A tyrosine on one of the target's strands was the landmark of this site, lying between a charged loop and a hydrophobic patch of isoleucine and valine. The target was a DUF6906 domain-containing protein from Bacillus infantis, and the binder was an antibody Fv. All structures and binding effects described here were computed, and none was measured in an experiment.

Target sequence: MSEEKKKRNKSEFPRWIELTYYDEKTGGILKYTGSAGDPNALFNLFDRLNLRKADVVQIFSNEHLIGEEEKNKLFDWVDKKRREKAEQMKNGKSPSRKQKEALQQANLDPAKHLIVKNLTKELHVINIETQRVAVIPA

Starting design: VH: EVQLVESGGGLVQPGGSLRLSCAASGFTFSSYRMHWVRQAPGKGLEWVGAIKPDDGTTNYADSVKGRFTISADTSKNTAYLQMNSLRAEDTAVYYCARQTKGGIGRRFDYWGQGTLVTVSS VL: DIQMTQSPSSLSASVGDRVTITCRASQVIFKALAWYQQKPGKAPKLLIYAADKLESGVPSRFSGSGSGTDFTLTISSLQPEDFATYYCQQAYSPVRTFGQGTKVEIK

Predicted starting complex, target first:
Amino acid sequence: MSEEKKKRNKSEFPRWIELTYYDEKTGGILKYTGSAGDPNALFNLFDRLNLRKADVVQIFSNEHLIGEEEKNKLFDWVDKKRREKAEQMKNGKSPSRKQKEALQQANLDPAKHLIVKNLTKELHVINIETQRVAVIPA
Amino acid sequence: EVQLVESGGGLVQPGGSLRLSCAASGFTFSSYRMHWVRQAPGKGLEWVGAIKPDDGTTNYADSVKGRFTISADTSKNTAYLQMNSLRAEDTAVYYCARQTKGGIGRRFDYWGQGTLVTVSS
Amino acid sequence: DIQMTQSPSSLSASVGDRVTITCRASQVIFKALAWYQQKPGKAPKLLIYAADKLESGVPSRFSGSGSGTDFTLTISSLQPEDFATYYCQQAYSPVRTFGQGTKVEIK
């Protein structure tokens, strides 16, 4: 039986992302290409580019064009994650001695991070300078 | 009501200088890109340049680079076009225009009435 | 710079005629195109943005179409107030450019 190479599912990670978008800083349309290994990486990409739904011309995910309904759901999720990040910056806690050690073992600067969740097997931390969220072993 | 009012046009000799103003009212001036567009007598529209007032970022048409400078004073809600080394071909009505917010559909929704610059000996 | 080429440069038409004006970009601009109307002694007036979206307050006889490099403005039934010059403008680049204009004259 002949085999054709199958594209990855458009929602499957890692995701290859091609964005055509309006960049407010330059005032023009730019193209970005890259990959996101997981949902946090995908959020960080959109947050770093400061993307709003209205600024996006088109998105390809794993070579599939993202339709309007899926684009709406994606940006609802992005907006939810933005609100969660704002809450975490407001309510995050300084790391304890053991949590500082966990941060150091993950190659993260303890002086630049707040603890936003302290779970049995993992810590959720946010960098106060970049506002990026990471999950590290507890 | 959004209003844009250009001023500062007039007669100037070749090699001279002139500064145009675009006074804005009725909107949050600092959040909108402002554009200068000119039209020589009997000719079409020519984009001159733009400024993002909140950070001062500018862009210029090649025909005016090095001679024209766009600036903005957000405390006065005013954009400026400083024109140096003027040439006969700079003779035109100069409009300012506001760019809308939004994505790919950004457009010039409000225009001033224009101010005439004549460069002649 | 992105060059915008309009066709025709001028046309004569009668009230009630269907008028079509074309605009071609020198590179792909997706739908980043606007159409403006200008009457003598007046500032330009926005008609169409994002290639095919009608600006608020513009009569529905105006429509736009196209994507990529080729764009069209259509006036479905020309009215006396539509005799004017029409310009396309690309909104893709920070360096904006207009087409050379199309003058629509009464026959």

Binder residues are labelled heavy or light and are numbered sequentially along each chain, without an antibody numbering scheme.

In the starting model, target Tyr22 formed hydrogen bonds with heavy Arg33 and heavy Gln99, while heavy Arg106 lay against it. Heavy Arg106 also made a salt bridge with target Glu24 and sat near the like charge of target Arg52. Heavy Arg33 bonded to the backbone of target Glu24 and Lys25, heavy Lys52 rested on Glu24, and heavy Ile104 met target Val57. Light Phe30 covered target Thr20 and Val57, and light Pro94 lay along target Thr26, Gly27 and Gly28. Light Tyr92 leaned on target Ile29, with a hydrogen bond joining their backbones.

The first mutant was heavy Ile104→Asn, in CDR-H3, where the isoleucine had been in contact with target Val57. Computed binding went down sharply relative to the starting design, which remained the incumbent. The mutant could not be placed reliably on the target, so no new contacts could be assigned. Asparagine is close to isoleucine in size but polar, and its amide was probably a poor partner for the valine's methyl groups.

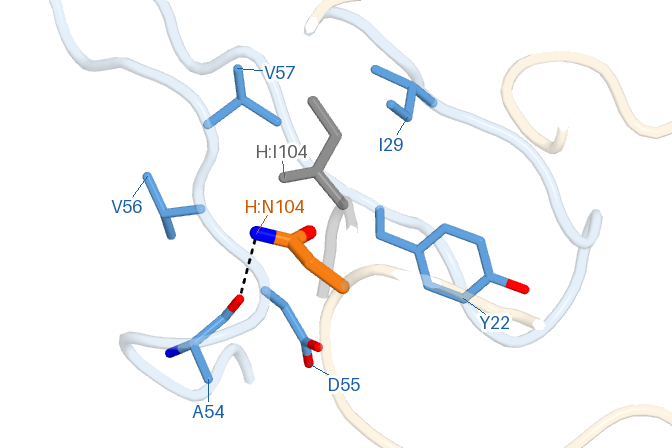
Heavy Ile104→Asn, with the old side chain in gray, the new one in orange, and target residues including Ala54, Val56 and Val57 in blue. Each close-up shows one of several predicted models, with close polar atoms joined by dashes; some don't hold up in repeat predictions, and the text doesn't count them.

Light Ala32→Leu enlarged a CDR-L1 residue that had made no consistent contact with the target. The modelled interface improved, and this mutant became the incumbent. The leucine reached target Ile29, although the backbone hydrogen bond between light Tyr92 and that residue was lost. The longer side chain likely filled a gap beside the hydrophobic patch, burying enough nonpolar surface to outweigh the missing bond.

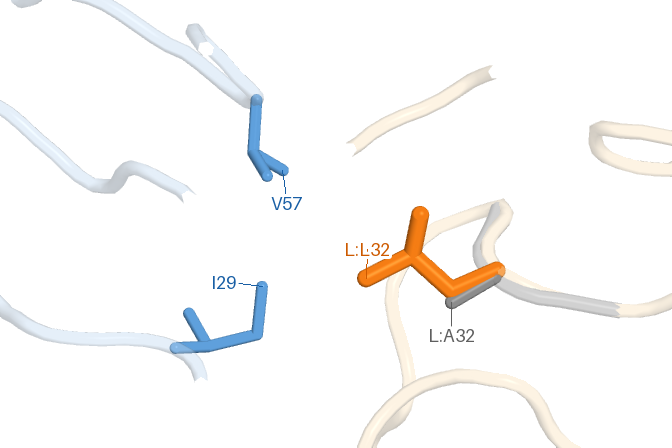
Light Ala32→Leu beside target Ile29 and Val57, with the old binder laid onto the new pose.

Light Leu32→Phe put an aromatic ring at the same position, in place of the leucine that touched target Ile29. The mutation was computed to be strongly unfavorable, and leucine was kept. No dependable binding arrangement emerged. Taken together, the variants here suggested a limit on size or shape: alanine fell short of the target, leucine reached it, and a broad, rigid ring probably did not fit.

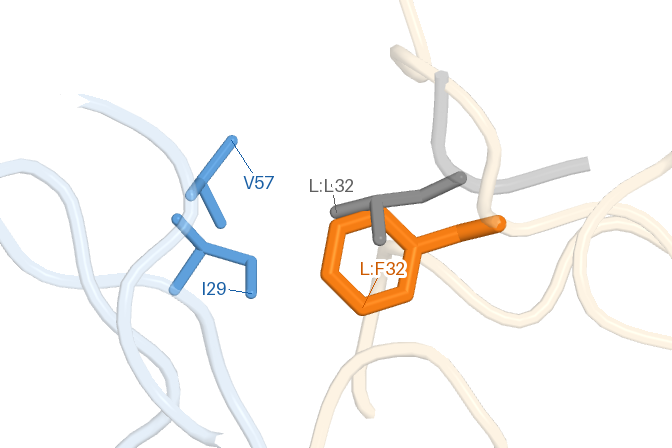
Light Leu32→Phe, shown with target Ile29 and Val57.

In CDR-L3, light Pro94→Asn replaced a proline that rested on target Gly27 in the incumbent. Computed binding went down, and the mutation was not carried forward. The asparagine formed a hydrogen bond to the backbone of target Thr26, and the backbone of heavy Gly103 gained one to target Asp55. However, heavy Arg33 lost a salt bridge that it made with target Glu24 in the incumbent, and light Phe30 came away from target Thr20. The binder seemed to have shifted as a whole, giving up more than the new hydrogen bonds returned.

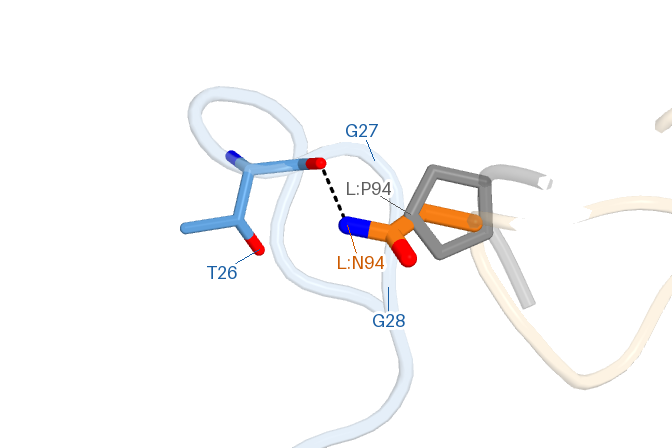
Light Pro94→Asn next to target Thr26, Gly27 and Gly28.

The next mutant combined heavy Thr57→Ile + heavy Ile104→Met + heavy Arg106→Lys. In the incumbent, the threonine in CDR-H2 had no lasting target contact, and the arginine lay on target Tyr22. The isoleucine touched target Val56 and Val57 and shared a backbone hydrogen bond with target Ala54. The modelled interface deteriorated severely, leaving the incumbent in place. The mutant's position on the target was too uncertain for contacts to be read. Methionine is more flexible than isoleucine, and lysine lacks arginine's flat guanidinium group, so either could have loosened CDR-H3, but their effects could not be separated from each other or from that of the CDR-H2 mutation.

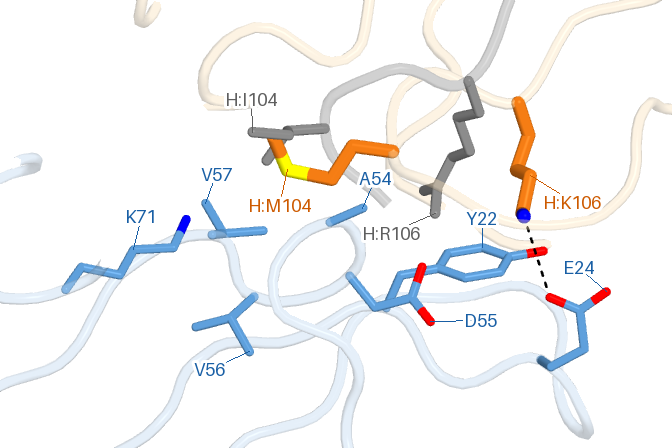
Heavy Ile104→Met + heavy Arg106→Lys among target residues including Tyr22, Glu24, Ala54, Val56 and Val57.

Light Phe30→Met exchanged the CDR-L1 ring that covered target Thr20, Val57 and Gln58 for a flexible hydrophobic chain. This was computed to be unfavorable, so the phenylalanine stayed. Methionine touched the same target residues, and heavy Gln99 even gained a hydrogen bond to target Tyr22 that the incumbent lacked. The contacts therefore did not explain the result. Possibly a flat ring covered these strands more snugly and lost less freedom of motion in doing so.

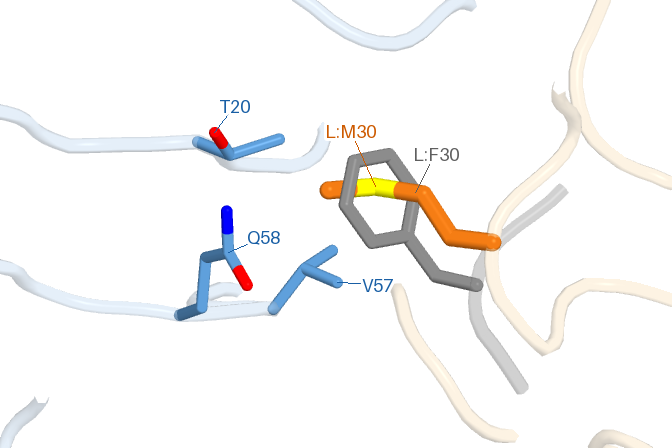
Light Phe30→Met with target Thr20, Val57 and Gln58.

Aromatic side chains were introduced in heavy Lys52→Tyr + heavy Thr57→Trp + heavy Ile104→Tyr. The lysine had rested on target Glu24, the threonine had no regular partner, and the isoleucine had engaged target Ala54, Val56 and Val57. Computed binding fell far below that of the incumbent, which was retained. The prediction gave no trustworthy complex. Crowding by the rings and loss of a positive charge beside the glutamate were both plausible causes, though no single mutation could be blamed.

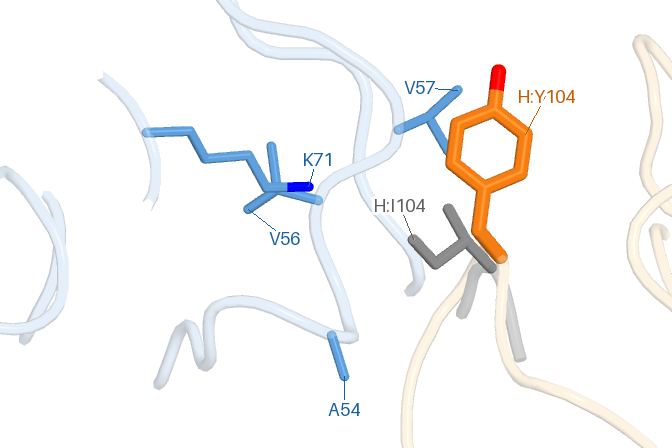
Heavy Ile104→Tyr with target Ala54, Val56, Val57 and Lys71.

Heavy Gly103→Phe added a side chain in CDR-H3 where the glycine had only grazed target Tyr22, Ala54 and Asp55. A large deterioration of the modelled interface followed, and the incumbent stood. The binder no longer had a well-defined placement. There may have been no room for a ring so near the target, or the loop may have needed a backbone shape that glycine adopts most easily.

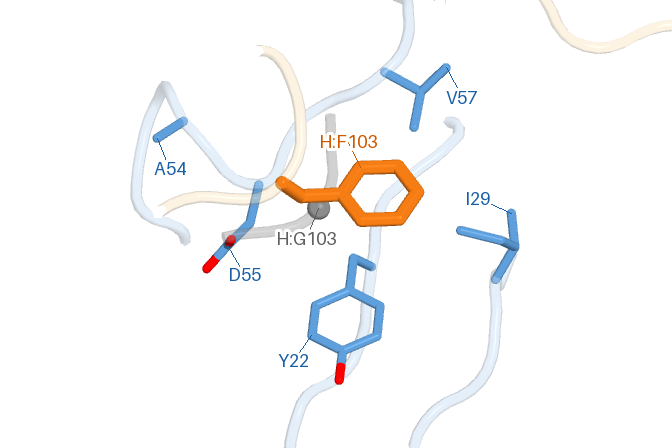
Heavy Gly103→Phe amid target residues including Tyr22, Ala54 and Asp55.

With light Tyr92→Trp, one aromatic residue replaced another at the CDR-L3 position that leaned on target Ile29. The exchange was computed to be highly unfavorable, and tyrosine was retained. Contacts for the tryptophan could not be established with any confidence. Its wider indole may have been hard to accommodate around target Ile29, which light Leu32 also touched.

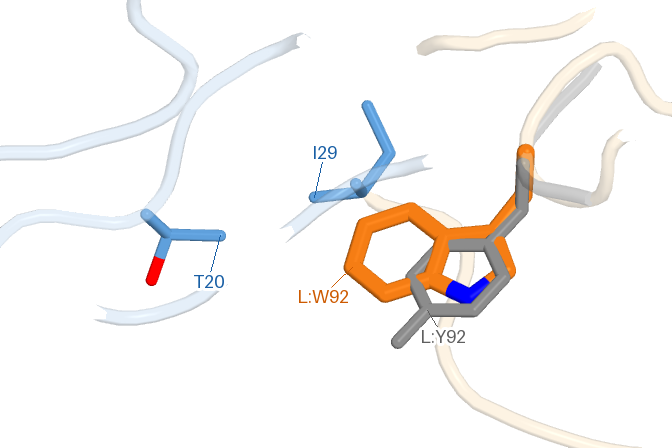
Light Tyr92→Trp alongside target Thr20 and Ile29.

Both chains changed in heavy Gly103→Leu + light Phe30→Thr + light Tyr92→Met. The glycine had brushed target Tyr22, Ala54 and Asp55, the phenylalanine had covered target Thr20, Val57 and Gln58, and the tyrosine had met target Ile29. Computed binding went down steeply, and none of the mutations was kept. No convincing docked arrangement was found. Each position had already fared poorly with a different substitution on its own, so added bulk in CDR-H3 and the loss of the light-chain rings could all have contributed.

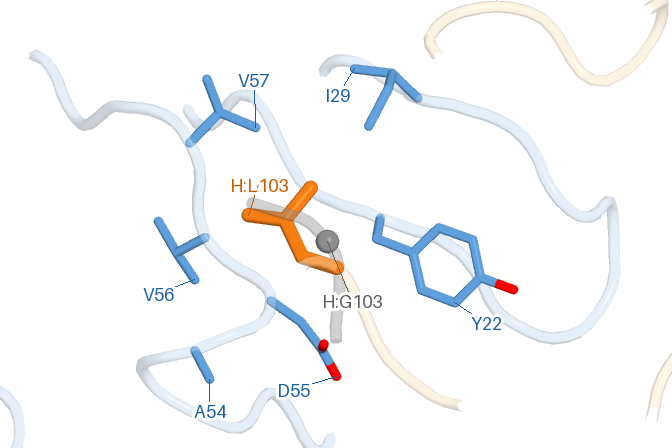
Heavy Gly103→Leu with target residues including Tyr22, Ile29, Ala54 and Asp55.

Another mutant carried heavy Ile104→Leu + light Tyr92→Thr + light Pro94→Tyr. The isoleucine had sat against target Ala54, Val56 and Val57, the tyrosine against target Ile29, and the proline against target Gly27. The modelled interface deteriorated greatly, and the incumbent was unchanged. How this mutant would sit on the target was unresolved. Moving bulk from light position 92 to 94 might have uncovered target Ile29 while crowding the neighbouring glycines. Leucine's different branching might also have mattered, but it was not tested alone.

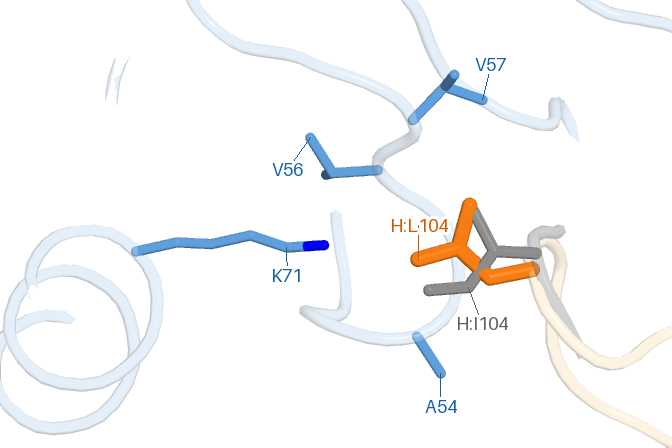
Heavy Ile104→Leu near target Ala54, Val56, Val57 and Lys71.

Heavy Lys52→Gln placed a neutral amide in CDR-H2, where the lysine had lain against target Glu24. Computed binding went down by a wide margin, so lysine remained. The resulting complex was too uncertain to interpret. Although the lysine had shown no salt bridge, its positive charge may have helped near the glutamate, and the shorter glutamine may also have lacked its reach.

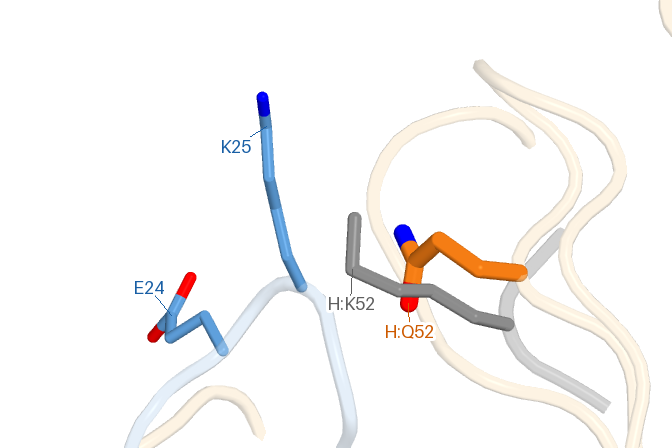
Heavy Lys52→Gln beside target Glu24 and Lys25.

In heavy Thr100→Ser + light Pro94→Ala + light Val95→Leu, the proline had touched target Gly27, while neither the CDR-H3 threonine nor the CDR-L3 valine had a persistent target contact. The combination was computed to be favorable and became the incumbent, with light Leu32 still in place. Alanine preserved the contact with target Gly27, and the new serine and leucine still had no steady partner on the target. The gains appeared elsewhere in CDR-H3: heavy Gln99 bonded to target Tyr22, heavy Ile104 extended its packing to target Asp55, and heavy Arg106 formed a hydrogen bond to the backbone of target Gly27. The mutations may have let the loops settle more closely against the site, although the credit belonged only to the set.

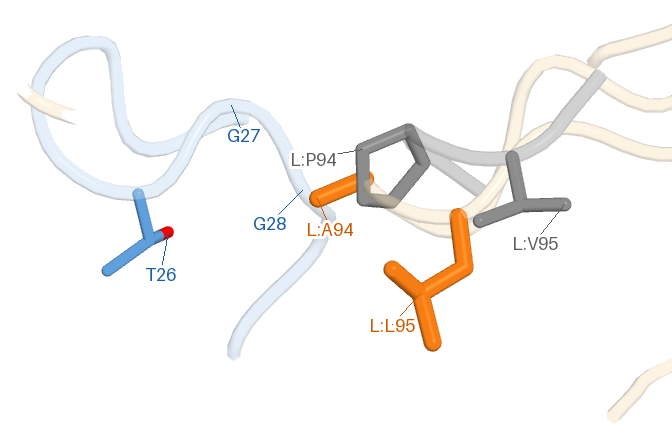
Light Pro94→Ala + light Val95→Leu with target Thr26, Gly27 and Gly28.

Charges were altered in heavy Thr57→Lys + heavy Arg106→Asp + light Ala94→Lys. In the new incumbent, the threonine just reached target Lys25, the arginine lay on target Tyr22 and bonded to the backbone of target Gly27, and the alanine touched that same glycine. The modelled interface deteriorated drastically, and the incumbent was kept. No credible binding geometry was obtained. An aspartate side chain could supply neither arginine's reach nor its hydrogen-bond donors, and the new lysines may have met repulsion from target Lys25 or crowding at target Gly27. These possible causes were not isolated.

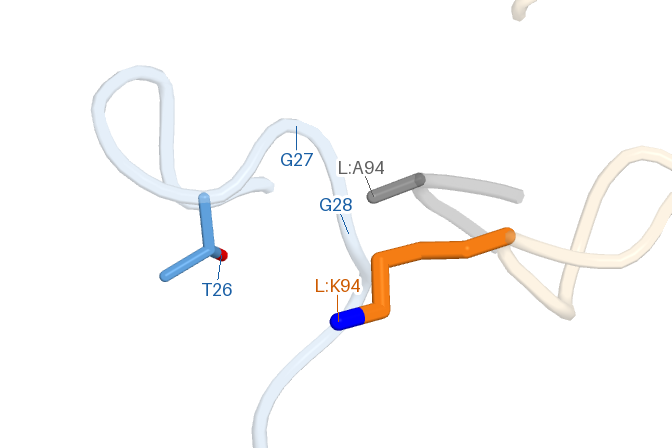
Light Ala94→Lys next to target Thr26, Gly27 and Gly28.

The best design overall carried heavy Thr100→Ser + light Ala32→Leu + light Pro94→Ala + light Val95→Leu. Its computed binding was far better than that of the starting design, though its interface was predicted with only moderate confidence.

Final design: VH: EVQLVESGGGLVQPGGSLRLSCAASGFTFSSYRMHWVRQAPGKGLEWVGAIKPDDGTTNYADSVKGRFTISADTSKNTAYLQMNSLRAEDTAVYYCARQSKGGIGRRFDYWGQGTLVTVSS VL: DIQMTQSPSSLSASVGDRVTITCRASQVIFKLLAWYQQKPGKAPKLLIYAADKLESGVPSRFSGSGSGTDFTLTISSLQPEDFATYYCQQAYSALRTFGQGTKVEIK

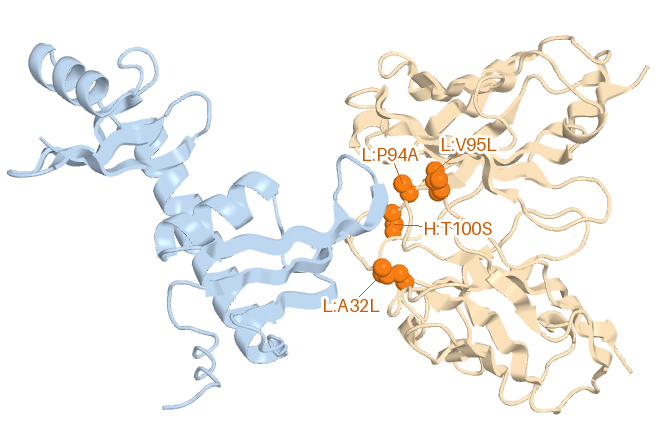
The whole final complex, with the target in pale blue, the binder in pale orange, and the side chains that differ from the start as orange spheres.

Around target Tyr22 and the adjoining loop, the predictions favored long polar and positively charged side chains. Heavy Gln99 bonded to the tyrosine, and heavy Arg106 lay against it while reaching the backbone of target Gly27. Heavy Arg33 held the backbone of target Glu24 and Lys25, and heavy Lys52 rested on Glu24.

On the hydrophobic patch, they favored closely fitted nonpolar and aromatic residues. Heavy Ile104 packed along target Asp55 to Val57 and made a backbone bond with target Ala54, while light Phe30 spread its ring over target Thr20, Val57 and Gln58. Light Leu32 and light Tyr92 shared target Ile29, and the tyrosine's backbone bond was present again in the final model. A compact residue suited light position 94, opposite target Gly27, with alanine supported only in company with heavy Ser100 and light Leu95.

The predictions argued against bulk at heavy Gly103, a polar amide at heavy 104 or light 94, loss of the lysine at heavy 52, loss of the ring at light 30, phenylalanine at light 32, and tryptophan at light 92.